Student: The target is acyl carrier protein from Rhodoblastus, and the site is an acidic, partly hydrophobic surface of helices and loops.

Target sequence: MTSAPNDQQSMVNDILDVIATEGMISREKLQDDATIESLGLKSIDIVMILTAIEEKFDVYIPMDGSFQEAKDLKGLVEAISAHILKEKTEK

Starting nanobody: QVQLQESGGGLVQAGGSLRLSCAASGFPVSSGLMGWYRQAPGKEREFVAWITGFGGTFYADSVKGRFTISRDNAKNTVYLQMNSLKPEDTAVYYCARIVREGGPLYYYWGQGTQVTVSS

Modelled complex:
């Protein structure tokens, strides 16, 4: 059986859903030009998002500050996506 | 029932070390965000360290390089190793489980353990 046709896009959508849920943000506000500040996300919110990502994708996310330094939504999503792909490839 | 019980506090000289333990029951310590906070007299409770379900760690700037959060899943216990202690570290230390169940952040707290650092 084949997997979903657009696994990269499905992953991004899943990440955005987690961000919306853990950040208490409507999905409509998660636009490409949103900033961490404009979404009202604090450090604790980022940590909660990353914790939920670890659980959803069964991956370890290093919390050494690189994800905390993201300035906008696109950067955060790209960093999470790249990390998940790296962890899944190494398995 | 979520319960958190801290232990390991006490009196220690400046420059010394102490290890705090937080025994958890009612949930696995690996199932979300755990942390340590502290509260000095007359001050607000402040963040010290977090550990995520898969082991990522975060620290307040004032404790980076001196404190280490860790956990033992088999014992369902979270630890805070405190080195190079200073009188400014004197506080009641609280273990926390931090969750968001469809609303604002909710904190489960232990009863706290007193740490006193003498000069």
């Amino acid at each position: 059986m084949t997997s979903a046709p657009n696994d990269q896009q499905s992953m991004v959508n899943d990440i955005l859903d987690v961000i919306a849920t853990e950040g208490m943000i409507s999905r409509e506000k998660l636009q490409d030009d949103a900033t961490i500040e404009s979404l009202g996300l604090k450090s604790i919110d980022i940590v909660m998002i990353l914790t939920a990502i670890e659980e959803k994708f069964d991956v370890y996310i290093p919390m050494d500050g690189s994800f905390q330094e993201a300035k906008d939504l696109k950067g955060l999503v790209e960093a999470i996506s790249a990390h998940i792909l790296k962890e899944k490839t190494e398995k | 029932q979520v319960q958190l019980q801290e232990s390991g506090g006490g009196l220690v000289q400046a420059g010394g070390s102490l290890r705090l333990s937080c025994a958890a029951s009612g949930f696995p310590v690996s199932s979300g965000l755990m942390g340590w906070y502290r509260q000095a007299p007359g001050k607000e409770r402040e963040f010290v360290a977090w550990i995520t379900g898969f082991g990522g760690t975060f620290y307040a700037d004032s404790v980076k390089g001196r404190f280490t959060i860790s956990r033992d899943n088999a014992k369902n216990t979270v630890y805070l190793q405190m080195n190079s202690l200073k009188p400014e570290d004197t506080a009641v230390y609280y273990c926390a489980r931090i969750v968001r169940e469809g609303g604002p952040l909710y904190y489960y707290w232990g009863q706290g353990t007193q740490v006193t650092v003498s000069s």

How do they meet?

Tutor: All structures and binding effects here are computed predictions, with nothing measured in a laboratory. Numbering runs sequentially along each chain.

Binder L33 in CDR1, W50 in CDR2 and L105 in CDR3 cover the target's hydrophobic patch of I44, V47 and M48. In CDR2, T52 and F54 meet the region around target E54, while F58 reaches target V47, M63 and Q68. In CDR3, R100 contacts target E22, M24 and D45.

Student: What does G53D do in the binder's CDR2?

Tutor: It is expected to hurt. Glycine only grazes target E54, and with aspartate the complex cannot be placed reliably. Repulsion from that glutamate is a plausible cause.

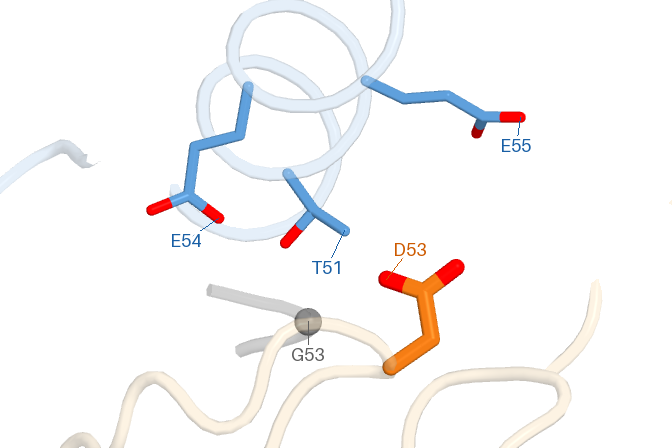
G53D, with the old residue gray, the new one orange and target T51, E54 and E55 blue. These views use one predicted model apiece and draw its polar contacts as dashes; some don't hold up in repeat predictions, and the text doesn't count them.

Student: And G55A, in the same loop?

Tutor: That is predicted to be neutral, so the starting design remains the current lead. Glycine and alanine both just brush target Y60, and the added methyl seems to find little to do.

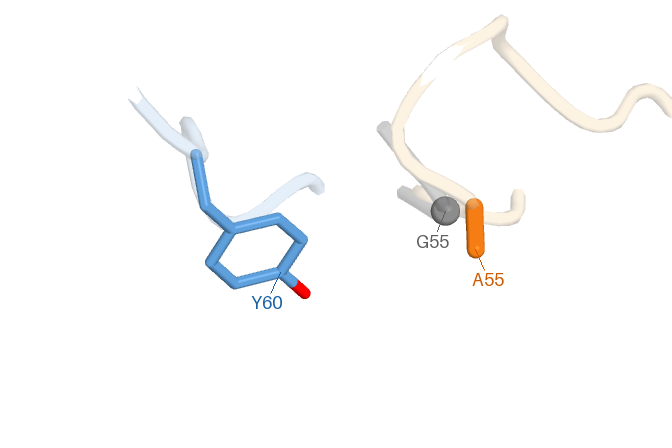
G55A beside target Y60.

Student: What about F58M?

Tutor: The modelled interaction gets stronger, and this mutant becomes the current lead. Phenylalanine lies against target V47, M63 and Q68, whereas methionine keeps only Q68. A flexible side chain may fit more easily, but the contacts alone do not explain the gain.

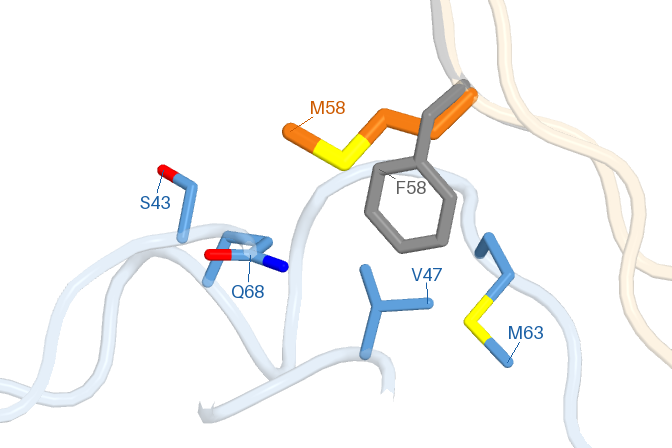
F58M with target S43, V47, M63 and Q68.

Student: How does T52I fare on that background?

Tutor: Predicted affinity hardly moves, so threonine stays. Its hydrogen bond to target E54 gives way to isoleucine packing, and contact with target M63 persists. A new backbone hydrogen bond from binder F54 to target E54 may offset the loss.

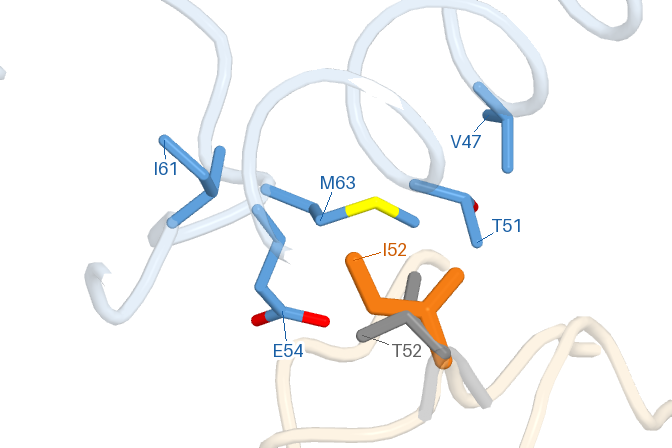
T52I with target V47, T51, E54, I61 and M63.

Student: What happens with G55T?

Tutor: This mutant is a poorer predicted binder. Glycine's light touch on target Y60 disappears, and threonine finds no lasting partner. Since alanine is tolerated, the loop may have trouble with a larger, branched side chain.

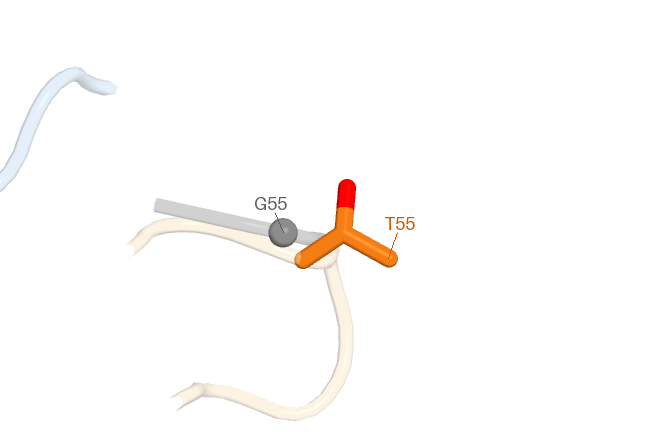
Close-up of G55T in the binder.

Student: Over in CDR1, what does L33Q do?

Tutor: It is expected to reduce affinity greatly. Leucine rests on target V47 and M48, while the glutamine mutant has no dependable binding pose. A polar amide is probably a costly thing to bury against those nonpolar side chains.

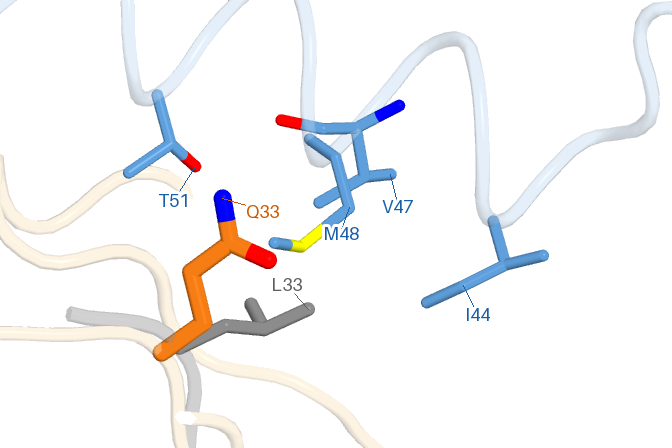
L33Q laid onto the earlier design's pose, with target I44, V47, M48 and T51.

Student: And G56L in CDR2?

Tutor: The modelled interaction gets much weaker. Glycine skims target Y60, I61 and M63, and with leucine the arrangement of the complex becomes uncertain. There may be too little room for a bulky side chain.

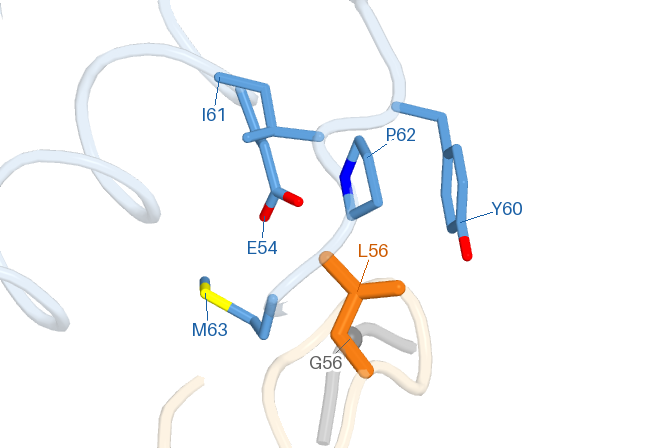
G56L with target E54, Y60, I61, P62 and M63.

Student: What is the prediction for L33F?

Tutor: It is predicted to be strongly deleterious. Leucine's fit against target V47 and M48 gives way to no trustworthy pose. Taken with glutamine, this suggests that the position needs a suitable size and shape as well as hydrophobicity.

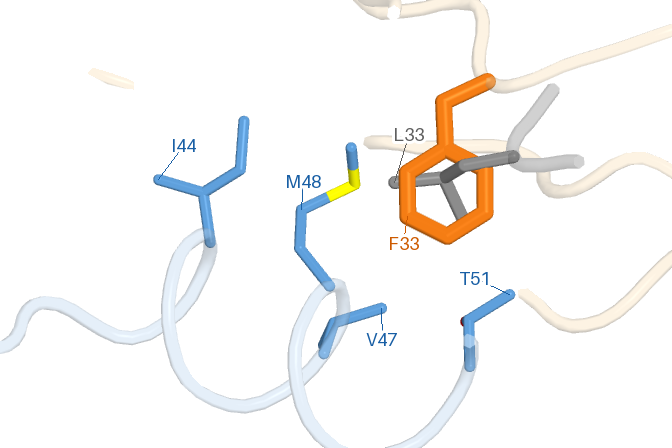
L33F with target I44, V47, M48 and T51.

Student: How about F54R in CDR2?

Tutor: It is expected to enhance affinity, and it joins F58M in the current lead. Phenylalanine lies across target E54, E55, D58, V59 and Y60. Arginine still packs against target E54 and D58, but adds a salt bridge to D58 and hydrogen bonds to the backbone of E54 and V59. A positively charged hydrogen-bond donor seems well suited to this acidic helix end.

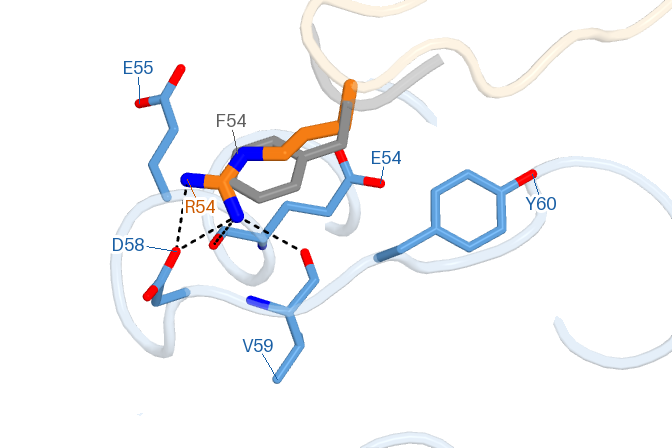
F54R with target E54, E55, D58, V59 and Y60.

Student: What does G56S do?

Tutor: Predicted binding is about the same, so glycine is kept. In place of glancing contacts, serine settles against target Y60 and M63 and hydrogen-bonds to the backbone of I61 and M63. A small residue apparently fits, though its new bonds may only repay the cost of displacing water.

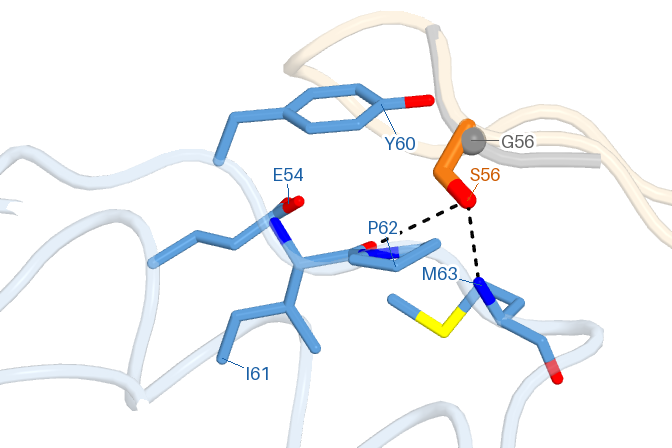
G56S with target E54, Y60, I61, P62 and M63.

Student: And R54L?

Tutor: The modelled interaction gets weaker. Leucine touches target E54 and Y60, but gives up arginine's backbone hydrogen bonds and its salt bridge to target D58. Nonpolar packing appears to be an inadequate substitute.

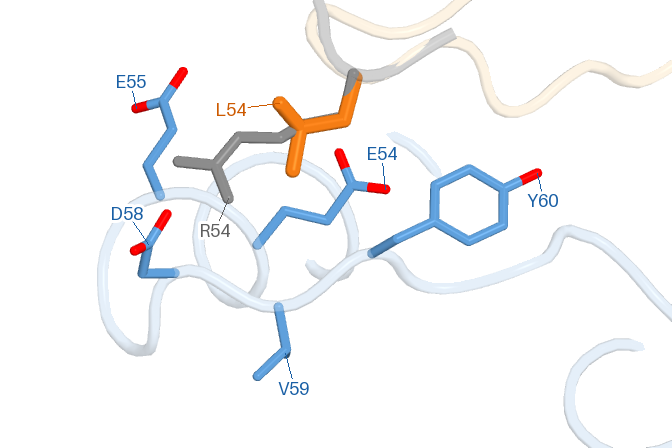
R54L with target E54, E55, D58, V59 and Y60.

Student: Turning to CDR3, what about R100H?

Tutor: It is predicted to be neutral and is not carried forward. In the current lead, arginine forms a salt bridge with target E22. Histidine instead hydrogen-bonds to that residue's backbone and rests against target E22 and M24, which looks like an even trade.

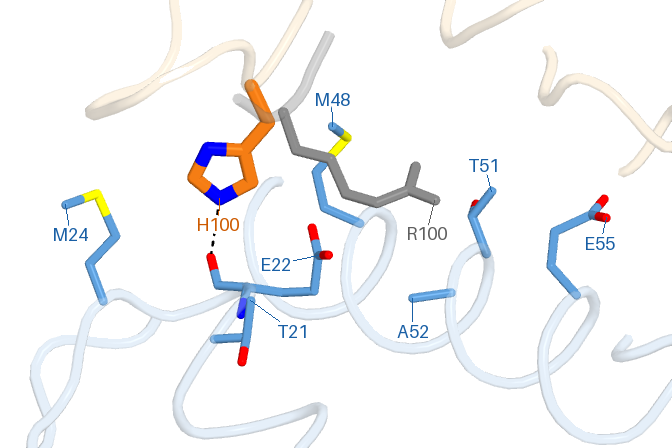
R100H with target residues including E22, M24 and M48.

Student: How does M58N compare with the current lead?

Tutor: It is a poorer predicted binder. Methionine's contact with target Q68 is exchanged for packing against target M63 and a hydrogen bond to its backbone. The shorter, polar side chain may lose more in reach and desolvation than that bond returns.

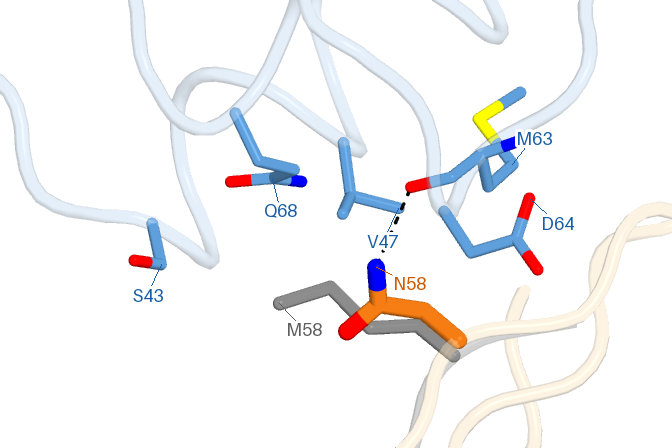
M58N with target S43, V47, M63, D64 and Q68.

Student: What happens with R100E?

Tutor: It is expected to hurt badly. Arginine pairs with target E22, whereas the glutamate mutant has no convincing bound arrangement. Because histidine is tolerated, the likelier problem is placing a negative charge near an acidic surface, more than losing the salt bridge.

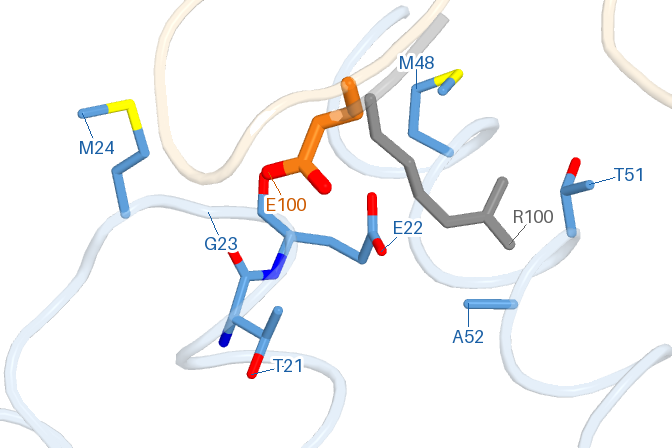
R100E laid onto the earlier design's pose, with target residues including E22, G23 and M24.

Student: And G53Q?

Tutor: The modelled interaction gets much stronger, making this mutant the current lead. Glycine has no persistent contact on this background, while glutamine packs against target T51, as binder T52 now does too. The gain comes despite binder R100 losing its salt bridge to target E22. Unlike aspartate, glutamine may fill space beside the helix without being repelled by its glutamates.

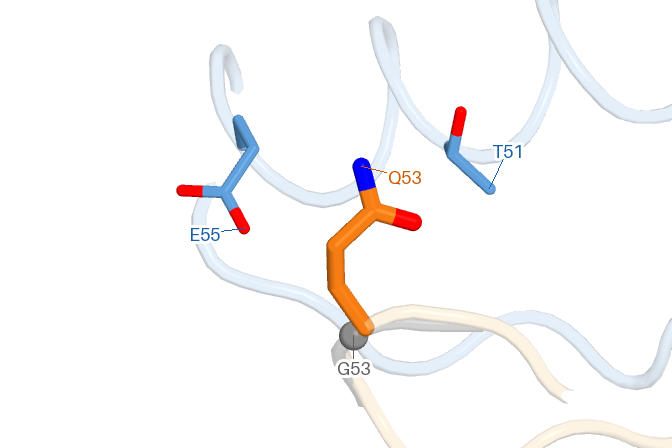
G53Q with target T51 and E55.

Student: What does R54F do with that glutamine in place?

Tutor: Restoring phenylalanine is expected to reduce affinity sharply, so arginine stays. The ring contacts target E54 and E55, but arginine's backbone hydrogen bonds vanish, along with its salt bridges, here to both target E55 and D58. Binder T52 also loses touch with target T51, suggesting that these neighbouring loop residues support one another.

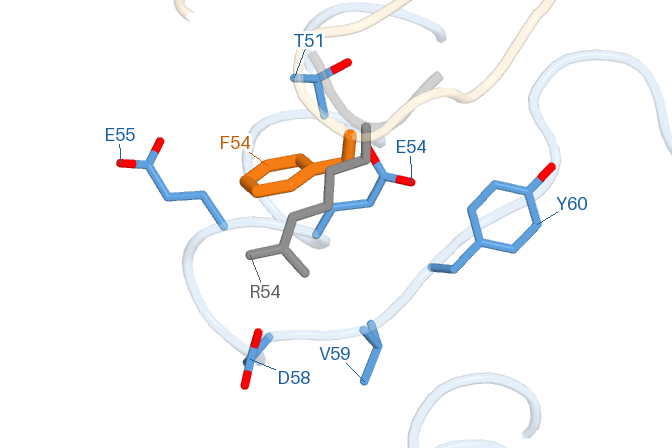
R54F with target T51, E54, E55, D58, V59 and Y60.

Student: Which design comes out best overall?

Tutor: The one carrying G53Q, F54R and F58M. It is a far better predicted binder than the start, with a confidently modelled interface.

Its sequence: QVQLQESGGGLVQAGGSLRLSCAASGFPVSSGLMGWYRQAPGKEREFVAWITQRGGTMYADSVKGRFTISRDNAKNTVYLQMNSLKPEDTAVYYCARIVREGGPLYYYWGQGTQVTVSS

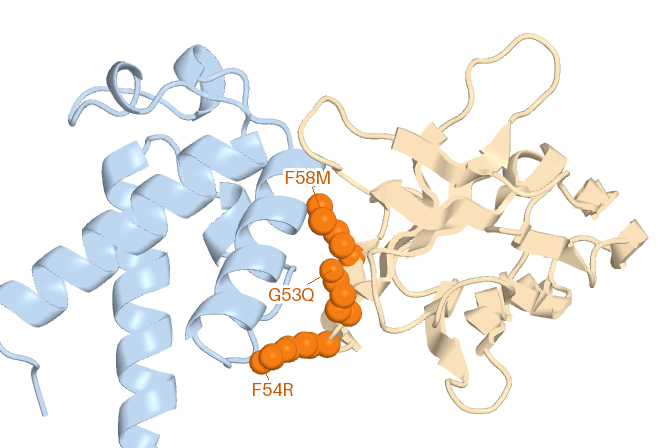
The final complex, with the target pale blue, the binder pale orange and side chains that differ from the start as orange spheres.

Student: So what does this target want from a binder?

Tutor: The predictions favor a hydrophobic centre with polar partners for the acidic rim. Binder L33, W50, I98 and L105 cover target I44, V47 and M48. Only position 33 is varied among these, and leucine is much preferred to glutamine or phenylalanine.

In the binder's CDR2, they favor uncharged glutamine at 53 against target T51, arginine at 54 for target E55, D58 and the nearby backbone, and flexible methionine at 58 against target Q68. Binder position 52 accepts threonine or isoleucine, and 100 accepts arginine or histidine.

They argue against acidic side chains at binder positions 53 and 100, purely hydrophobic ones at 54, asparagine at 58, and bulk at 55 and 56, where small residues fare best.